A binder for the DNA repair protein MGMT, one substitution at a time

The target is methylated-DNA–protein-cysteine S-methyltransferase from Listeria, an enzyme that repairs alkylated DNA by moving the alkyl group onto one of its own cysteines. The site used here poses a mixed chemical problem. It is rich in positive charge, with K35, K36 and K37 along one helix, R111 and R115 on another, and K134, K137 and R142 in loops. Yet D28 and D29 add negative charge at one edge, while A32, F33, Y97, V110 and I117 offer greasy or aromatic surface. Between them run glycine-rich loops whose exposed backbone can take part in hydrogen bonds. A binder has to satisfy all of this at once.

All the structures, and every claim about better or worse binding, come from computer prediction; nothing here was measured at the bench.

Target sequence: MIYDLVEEVGLYVAKTSRGVCYIGNNFDDLAAFSKKKFGGEEFRRSAEFERESADLKAYFNGKKVAFDWSFDLATSDFTARVFQVLRTIPYGQTATYSEIAEKMGNKKAVRAVGRAIGSNPVLIAIPCHRVIGKSGKLTGYRDGLALKEKLLHIENA

The binder is a 90-residue helical miniprotein. Its second helix lies across the site and supplies most of the contacts, with help from the fourth helix and the loop before it. Each mutant below is compared with the reference, meaning the best design so far, and replaces it only if predicted to be better.

Starting binder sequence: GDDDDDENNLANKYDLMQQIYQLIYVLDQLADSDDEEDIREYERVLRKLIRLLREALERVNFSPRFRRRIEERLRYFEELLEEFLRRLRQ

Predicted complex (target, then binder):
Amino acid sequence: MIYDLVEEVGLYVAKTSRGVCYIGNNFDDLAAFSKKKFGGEEFRRSAEFERESADLKAYFNGKKVAFDWSFDLATSDFTARVFQVLRTIPYGQTATYSEIAEKMGNKKAVRAVGRAIGSNPVLIAIPCHRVIGKSGKLTGYRDGLALKEKLLHIENA
Amino acid sequence: GDDDDDENNLANKYDLMQQIYQLIYVLDQLADSDDEEDIREYERVLRKLIRLLREALERVNFSPRFRRRIEERLRYFEELLEEFLRRLRQ
Repeated sequence: MIYDLVEEVGLYVAKTSRGVCYIGNNFDDLAAFSKKKFGGEEFRRSAEFERESADLKAYFNGKKVAFDWSFDLATSDFTARVFQVLRTIPYGQTATYSEIAEKMGNKKAVRAVGRAIGSNPVLIAIPCHRVIGKSGKLTGYRDGLALKEKLLHIENA
Repeated sequence: GDDDDDENNLANKYDLMQQIYQLIYVLDQLADSDDEEDIREYERVLRKLIRLLREALERVNFSPRFRRRIEERLRYFEELLEEFLRRLRQ
């Protein structure tokens, strides 16, 4: 697993030969992720992120980016399905946890949907920031509420 | 040996933080409900988050920047619990 820091936006991006496997703003989390998921093998910084870096910079500059990348996500079938549904939430729009569970075909899976969203290793490109509570109050985001607020602001501007 | 301890600590750090991140989203989902069982579950999840964050601060050697982030999260959830308990007495 190789990674780079996209310094302009303060994000680490990591990938394998299969595709992007991590985006986040915290090196400690990235290092722990690498060790747990890939045994820490070939964990090194690399500049081979021109496309990913350009796409993230464009997104933070207010551009609508599709993030048409290959991904390497080692998840359960249920979690993979949740991530597919998240990617259907349009740029600039939001959905509730109940709405995601309903799209999954199981309104009673709302708690499991929450857990699956919390396991998202690739922020922004898998847009868990677009899921909010019915009240609109923000209470959680893996890499901090300030980032979630910024992402929502970018998409609503 | 020492190398094995470092590897185990990093893997345990991942598992602990993943549990915390998942519960943050579960708490966010529970905050939407007026159902009595979900209100009780909200308290249980919030108390578990606080315990796990305290455990993380005690057991894991974070970078200074990440440690401050964990401390800020802990204070935020402690304030949420105080607010929640205050509302229950009303």

We would like to know whether the F66S mutant is a downgrade from the reference. Residue 66 sits on the binder's helix 4, where the phenylalanine rests against the target's N26 and D29. No, it is a predicted upgrade, and a plain one. The new serine hydrogen-bonds to the target's N26 and D28. A likely reason is polarity: this edge of the target is polar and acidic, and a small hydroxyl side chain suits it better than a greasy ring. F66S is carried forward into the reference.

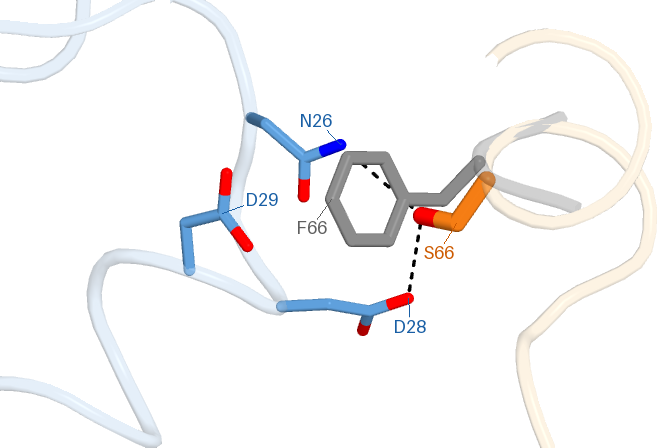
F66S, with the old side chain in gray, the new one in orange and the target's N26, D28 and D29 in blue. Here and below, any dashes link polar atoms that lie close in one sampled model; the text follows the consensus of the predictions, so the two can differ.

Could Y14L boost the binder's avidity for the target? Y14 is on helix 2, and its ring lies against the target's A32, F33, K36 and K37. No, binding is predicted to fall, and by a large margin. L14 still touches A32 and K36 but loses F33 and K37. Further along, Q22 lets go of G118, and R73 loses one of its backbone hydrogen bonds, the one to Y141. Leucine is greasy but smaller and not aromatic, so it probably cannot cover the mix of phenylalanine and lysine that tyrosine does. The reference keeps Y14.

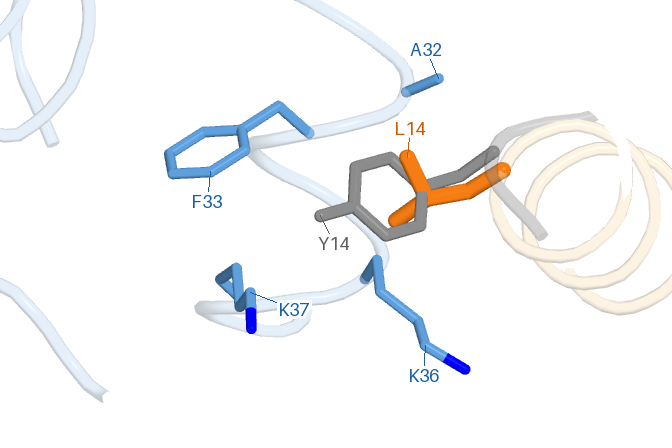
Y14L beside the target's A32, F33, K36 and K37.

When compared with the reference, does R73D improve binding to the target? R73, on helix 4, reaches a target loop and hydrogen-bonds to the backbone of Y141 and R142. No, binding is predicted to decline. D73 makes no lasting contact with the target. Some contacts appear elsewhere, with the binder's L27 and D28 both engaging T139, but they do not make up the difference. The substitution swaps a long positive side chain for a short negative one, close to the target's own D143, so lost reach and unfavorable charge are both plausible causes. R73 stays.

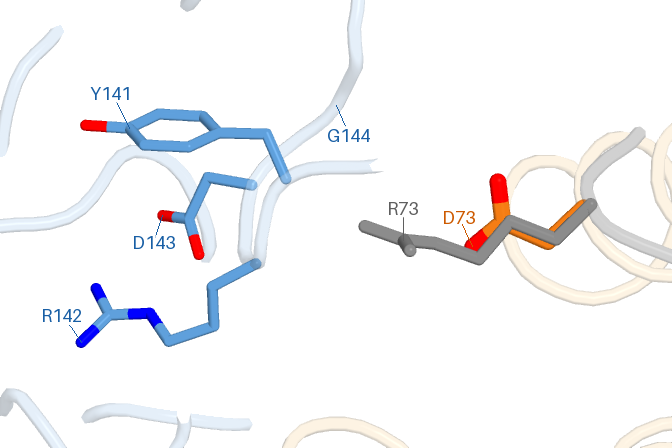
R73D beside the target's Y141, R142, D143 and G144.

Does S66N weaken or strengthen the binder's grip on the target? This returns to position 66, where the reference now has a serine hydrogen-bonded to the target's N26 and D28. Neither: the predicted grip is essentially unchanged. N66 makes hydrogen bonds to the same two residues, and Y25 gains contact with R142. Asparagine is also small and polar, which probably explains why it can stand in for serine here. With no gain to bank, the reference keeps S66.

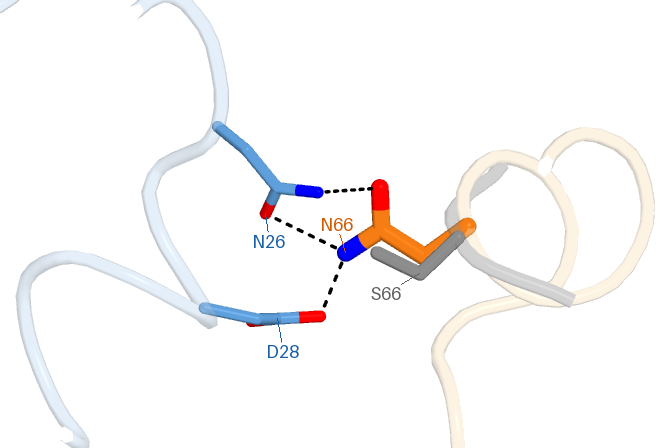
S66N beside the target's N26 and D28.

Does the L30T mutant hold on to the target more tightly? L30 is on helix 2 and lies against the target's R111. Seemingly not; the predicted grip stays similar. T30 only grazes R111, and V26 also loses its contact with that arginine. In exchange, I24 reaches Y141, Y25 reaches R142 and L27 reaches T139. These small gains may balance the losses, which would suggest that the greasy contact with R111 is worth little by itself. L30 remains in the reference.

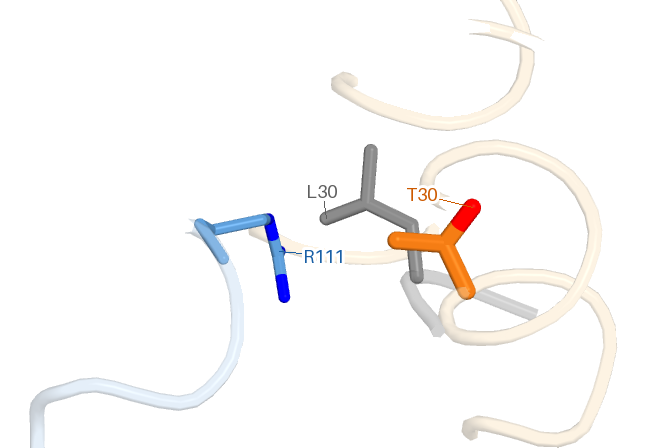
L30T beside the target's R111.

True or false: compared with the reference, D28G changes binding to the target very little. This is the binder's own D28, on helix 2, not the target residue with the same name. It hydrogen-bonds to the target's Y97 and T139 and lies against Y97. True, according to the prediction. G28 has no side chain to offer and only skims those two residues. Meanwhile Y25 gains R142, and S66 settles more closely against the target's D28. The hydrogen bonds lost here seem to contribute little overall, perhaps because a charged side chain pays a price for giving up water. The aspartate stays.

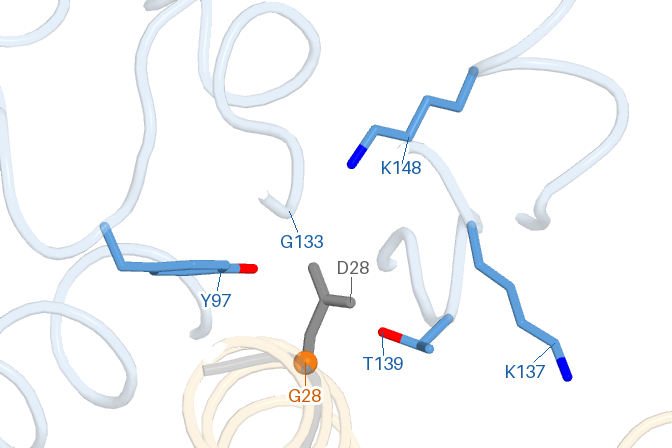
D28G on the binder, beside the target's Y97, G133, K137, T139 and K148.

Should the triple mutant V26A, D32N, E83K be considered a downgrade from the reference? V26 and D32 are on helix 2: the valine touches R111 and R115, while the aspartate touches G133 and K134 and hydrogen-bonds to the backbone of K134. E83, on helix 4, has no lasting contact. Yes, a predicted downgrade. A26 loses its hold on both arginines, N32 shifts to contact and hydrogen-bond S135, and K83 still touches nothing consistently. Q29 also loses its hydrogen bond to R111. Less greasy surface at 26 and less negative charge facing a basic site could both hurt, but the three changes came together and cannot be separated. None is kept.

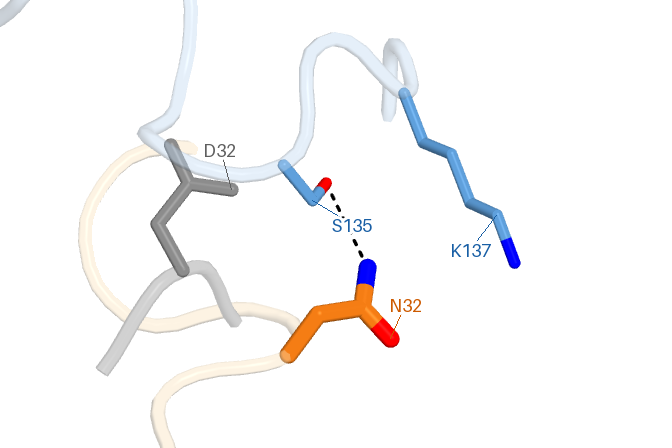
D32N beside the target's S135 and K137, with the old binder laid onto the new pose.

Could E7M, Q29A and R65F together boost the binder's avidity for the target? E7, on helix 1, makes a salt bridge with K35. Q29, on helix 2, lies against Y97 and V110 and hydrogen-bonds to R111. R65, on helix 4, has no settled contact. Yes, the trio is predicted to boost binding. Oddly, M7 gives up the contact with K35 altogether. A29 keeps its place against Y97 and V110 without the hydrogen bond, and F65 just grazes N25 and N26. Elsewhere, Q18 gains a hydrogen bond to the backbone of G118, and the binder's D28 gains contact with T139 and a hydrogen bond to the backbone of G140. The direct contacts do not explain the gain, and no single substitution can claim it. All three join F66S in the reference.

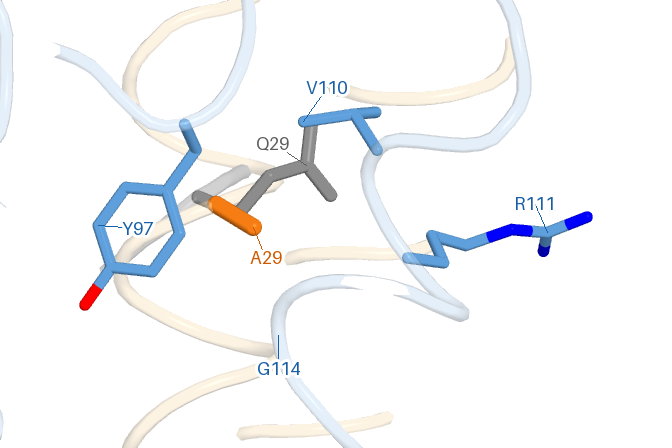
Q29A beside the target's Y97, V110, R111 and G114.

When compared with the reference, does K13M improve binding? K13 is on helix 2, and in the current reference it has no lasting contact with the target. No, binding is predicted to be on a par. M13 does settle against the target's D28 and A32, and the backbone of D32 picks up a hydrogen bond to K134. Extra contact without a better prediction is a useful caution: methionine gains some greasy contact but gives up a positive charge near acidic D28, and the two may cancel. K13 stays.

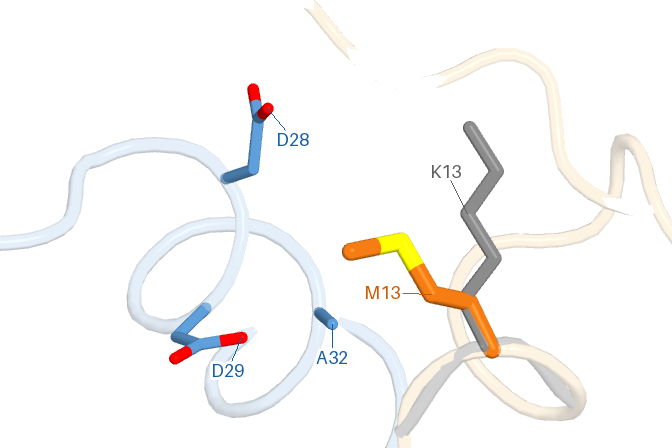
K13M beside the target's D28, D29 and A32.

Does Y21R weaken or strengthen the binder's grip? Y21, on helix 2, hydrogen-bonds to the target's D29 and lies against both D29 and R142. It is predicted to weaken it. R21 forms a salt bridge with D29, but it also places its positive charge close to that of R142. Y14 loses K37, I24 loses G140 and L30 loses R111, while D32 and E41 gain some contact. Repulsion between the two arginines probably offsets the new salt bridge, whereas an uncharged tyrosine can sit beside both neighbors. The reference keeps Y21.

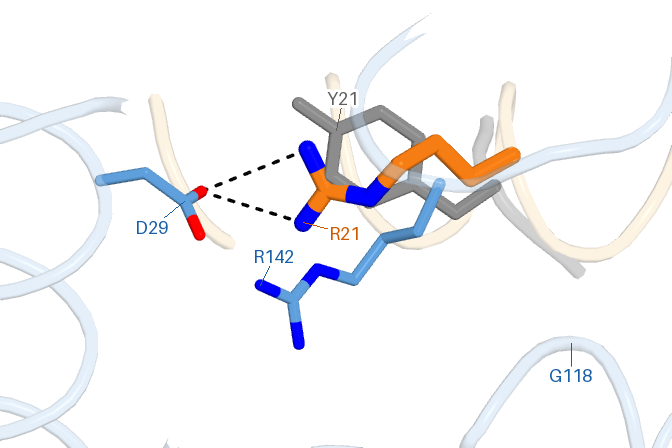
Y21R beside the target's D29, G118 and R142.

Does the E41A mutant hold on more tightly? E41 is on helix 3, at the margin of the interface, where it just reaches R111. Seemingly not; its predicted grip stays similar. A41 is also only marginally in contact with R111, and the binder's R44 now brings a like charge near that arginine. Since the glutamate had little hold on R111 to begin with, there was probably little to lose. E41 is retained.

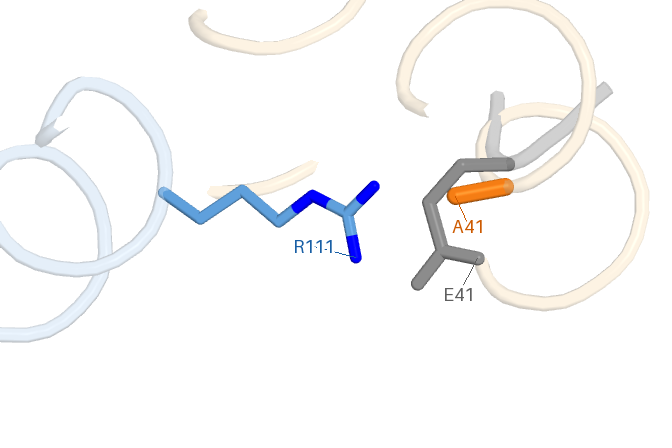
E41A beside the target's R111.

True or false: compared with the reference, the triple mutant A11L, M17L, R73H changes binding very little. A11 and M17, both on helix 2, make only slight contact, the first with K35 and K36 and the second with D29. R73 holds the backbone of Y141 and R142. False; binding is predicted to deteriorate. L11 now rests against A32 and K35, but neighboring L10 loses K35 and Y14 loses K37. L17 touches nothing reliably, and H73 merely grazes T139. The larger side chain at 11 may crowd its neighbors, and the loss of R73's hydrogen bonds may matter too, but the mutant cannot say which counts more. The reference is unchanged.

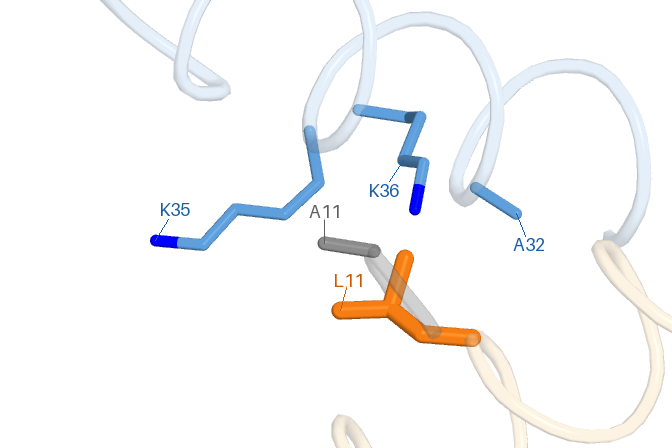
A11L beside the target's A32, K35 and K36.

Is the Q19D mutant a downgrade from the reference? Q19 is on helix 2 but has no lasting contact with the target. No, it is predicted to be essentially a lateral move. D19 makes no direct contact either, though Q22 gains S119 and E41 gains R111. A side chain that does not meet the target has little direct say in binding, which fits the result. Q19 stays.

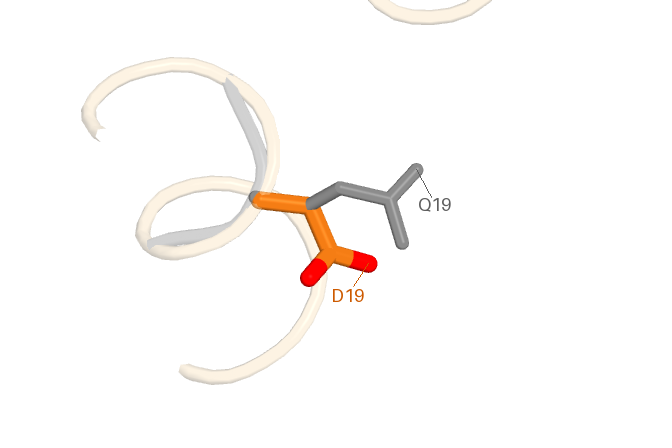
Q19D, at a position with no target residue close enough to be drawn.

Could A11I, Y14W and M17R together boost avidity? A11 and M17 make the same slight contacts as before, with K35 and K36 and with D29, while Y14 covers A32, F33, K36 and K37. No, the trio is predicted to reduce binding. I11 rests against K35, and R17 forms a salt bridge with D29. W14 keeps A32, F33 and K36 and adds contact and a hydrogen bond with D29, but loses K37. Y21 gives up its own hydrogen bond to D29, and Q18 loses the backbone of G118. One reading is that the new side chains gather around D29 at the expense of contacts already in place. With three changes at once, the blame cannot be assigned. None is adopted.

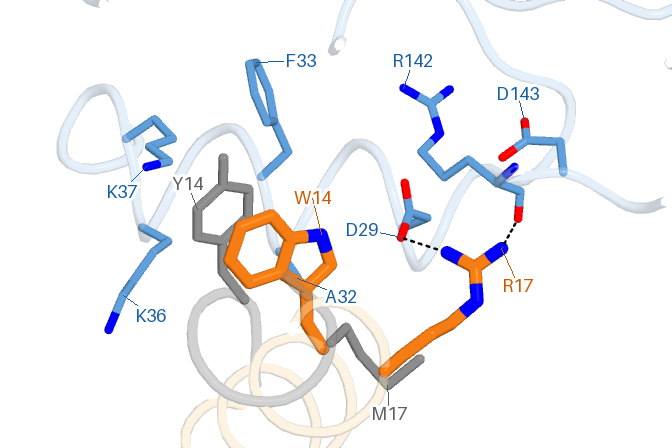
Y14W and M17R beside the target's D29, A32, F33, K36, K37, R142 and D143.

When compared with the reference, does D28G improve binding this time? The substitution is worth asking about again because the binder's D28 is now better connected: it touches Y97 and T139, hydrogen-bonds to T139 and also hydrogen-bonds to the backbone of G140. No, binding is again predicted to be on a par. G28 only skims Y97 and T139, and Y25 loses G140. Even with more hydrogen bonds at stake, removing the side chain costs little, consistent with the idea that the aspartate's contacts are largely paid for by the water it gives up. D28 is kept.

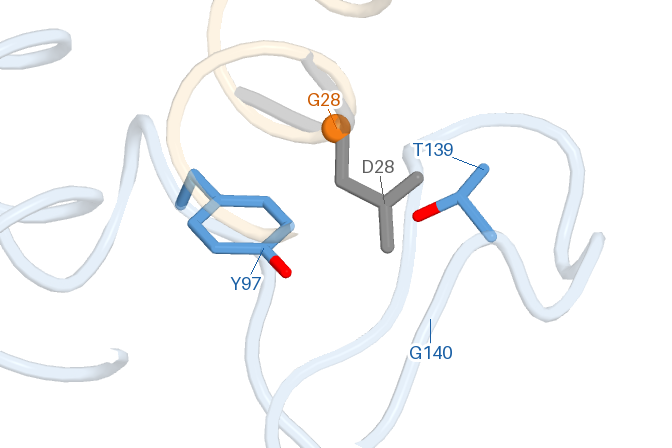
D28G on the binder, beside the target's Y97, T139 and G140.

Does the triple mutant R73H, Y76H, F77Y weaken or strengthen the grip? All three positions are on helix 4. R73 hydrogen-bonds to the backbone of Y141 and R142, Y76 lies against T139, and F77 has no settled contact. Neither; the predicted grip is essentially unchanged. H73 retains only a light touch on Y141 and R142, but H76 and Y77 each hydrogen-bond to the backbone of T139. Q22 also gains a hydrogen bond to S119. The new polar contacts may compensate for the weakened one at 73, though the combination leaves that unproven. The reference carries on as it was.

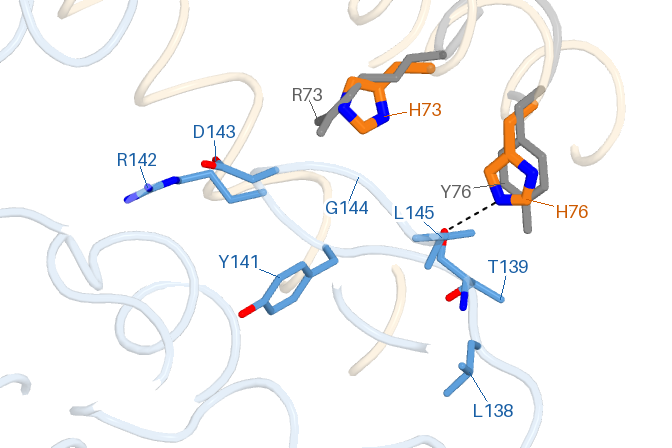
R73H and Y76H beside the target's L138, T139, Y141, R142, D143, G144 and L145.

Does the F77A mutant hold on more tightly? F77, on helix 4, has no lasting contact with the target. Seemingly not; its predicted grip stays similar. A77 has none either, and no other contact shifts. The simplest inference is that this ring plays no real part in binding. F77 stays.

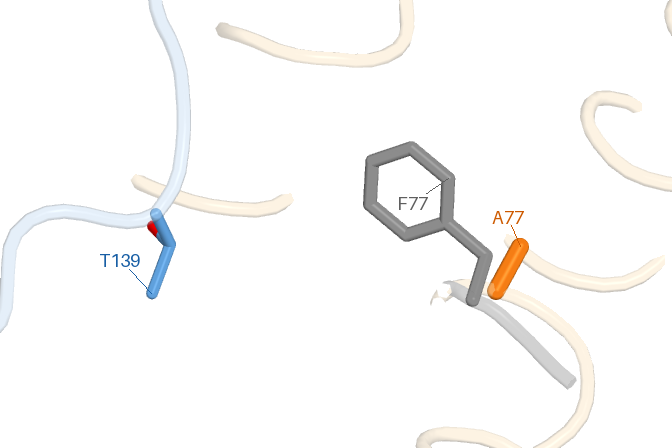
F77A beside the target's T139.

True or false: compared with the reference, the triple mutant D28F, F65M, R73Q changes binding very little. The binder's D28 touches Y97 and T139 and hydrogen-bonds to T139 and the backbone of G140. F65 grazes N25 and N26, and R73 holds the backbone of Y141 and R142. False; binding is predicted to deteriorate. F28 does lie against Y97, T139 and G140, but M65 and Q73 both lose touch with the target. Y21 loses its contact with D29, and L30 loses R111, while D34 gains a salt bridge with K134. Glutamine is polar but shorter than arginine and uncharged, so the loss at 73 may contribute, alongside a bulky ring at 28. The mutant does not separate them, and the reference stands.

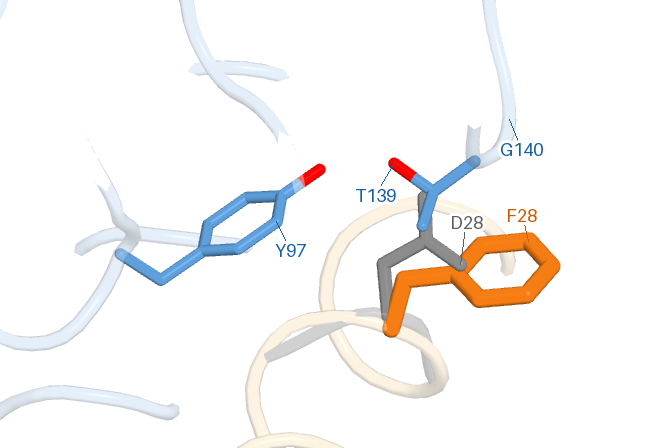
D28F on the binder, beside the target's Y97, T139 and G140.

The overall best is therefore the mutant that combines F66S with E7M, Q29A and R65F, predicted to be plainly better than the starting binder.

Final binder sequence: GDDDDDMNNLANKYDLMQQIYQLIYVLDALADSDDEEDIREYERVLRKLIRLLREALERVNFSPFSRRRIEERLRYFEELLEEFLRRLRQ

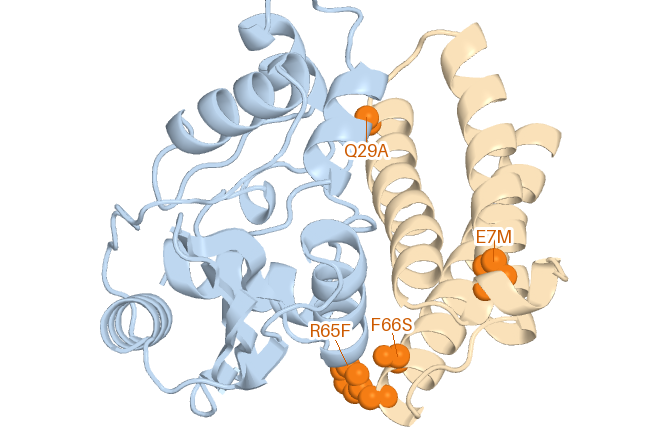
The whole final complex, with the target in pale blue, the binder in pale orange and the side chains that differ from the start as orange spheres.

What does this target want from a binder? The predictions favor a helix across the site with an aromatic residue at 14, and tyrosine in particular. Leucine there is the most costly single substitution tried, while tryptophan appears only in a losing combination. Position 21 also favors tyrosine, which can sit beside both D29 and R142; an added positive charge meets one friend and one rival.

On helix 4, position 66 favors a small polar side chain that can hydrogen-bond to N26 and D28. Serine and asparagine look interchangeable, and both fit better with the predictions than a greasy ring. Position 73 favors arginine, which reaches the backbone of Y141 and R142. Aspartate is worse there by itself. Histidine appears in one losing and one level combination, and glutamine in a losing one, so those verdicts are less certain.

Several positions look forgiving. The binder's D28 can become glycine without a predicted penalty, and L30, K13, Q19, E41 and F77 each tolerate the single change tried. Keeping V26 and D32 is the cautious choice, since changing them together, along with E83, is predicted to hurt. Bulk at 11 is likewise suspect but unproven, as it was tested only in company. The gain from E7M, Q29A and R65F belongs to the set until the three are tested apart.

The broader lesson is to avoid placing positive charge near R142 or negative charge near D143, and not to count contacts as if each were worth the same. Some new ones bring no predicted benefit, and some lost ones bring no predicted harm.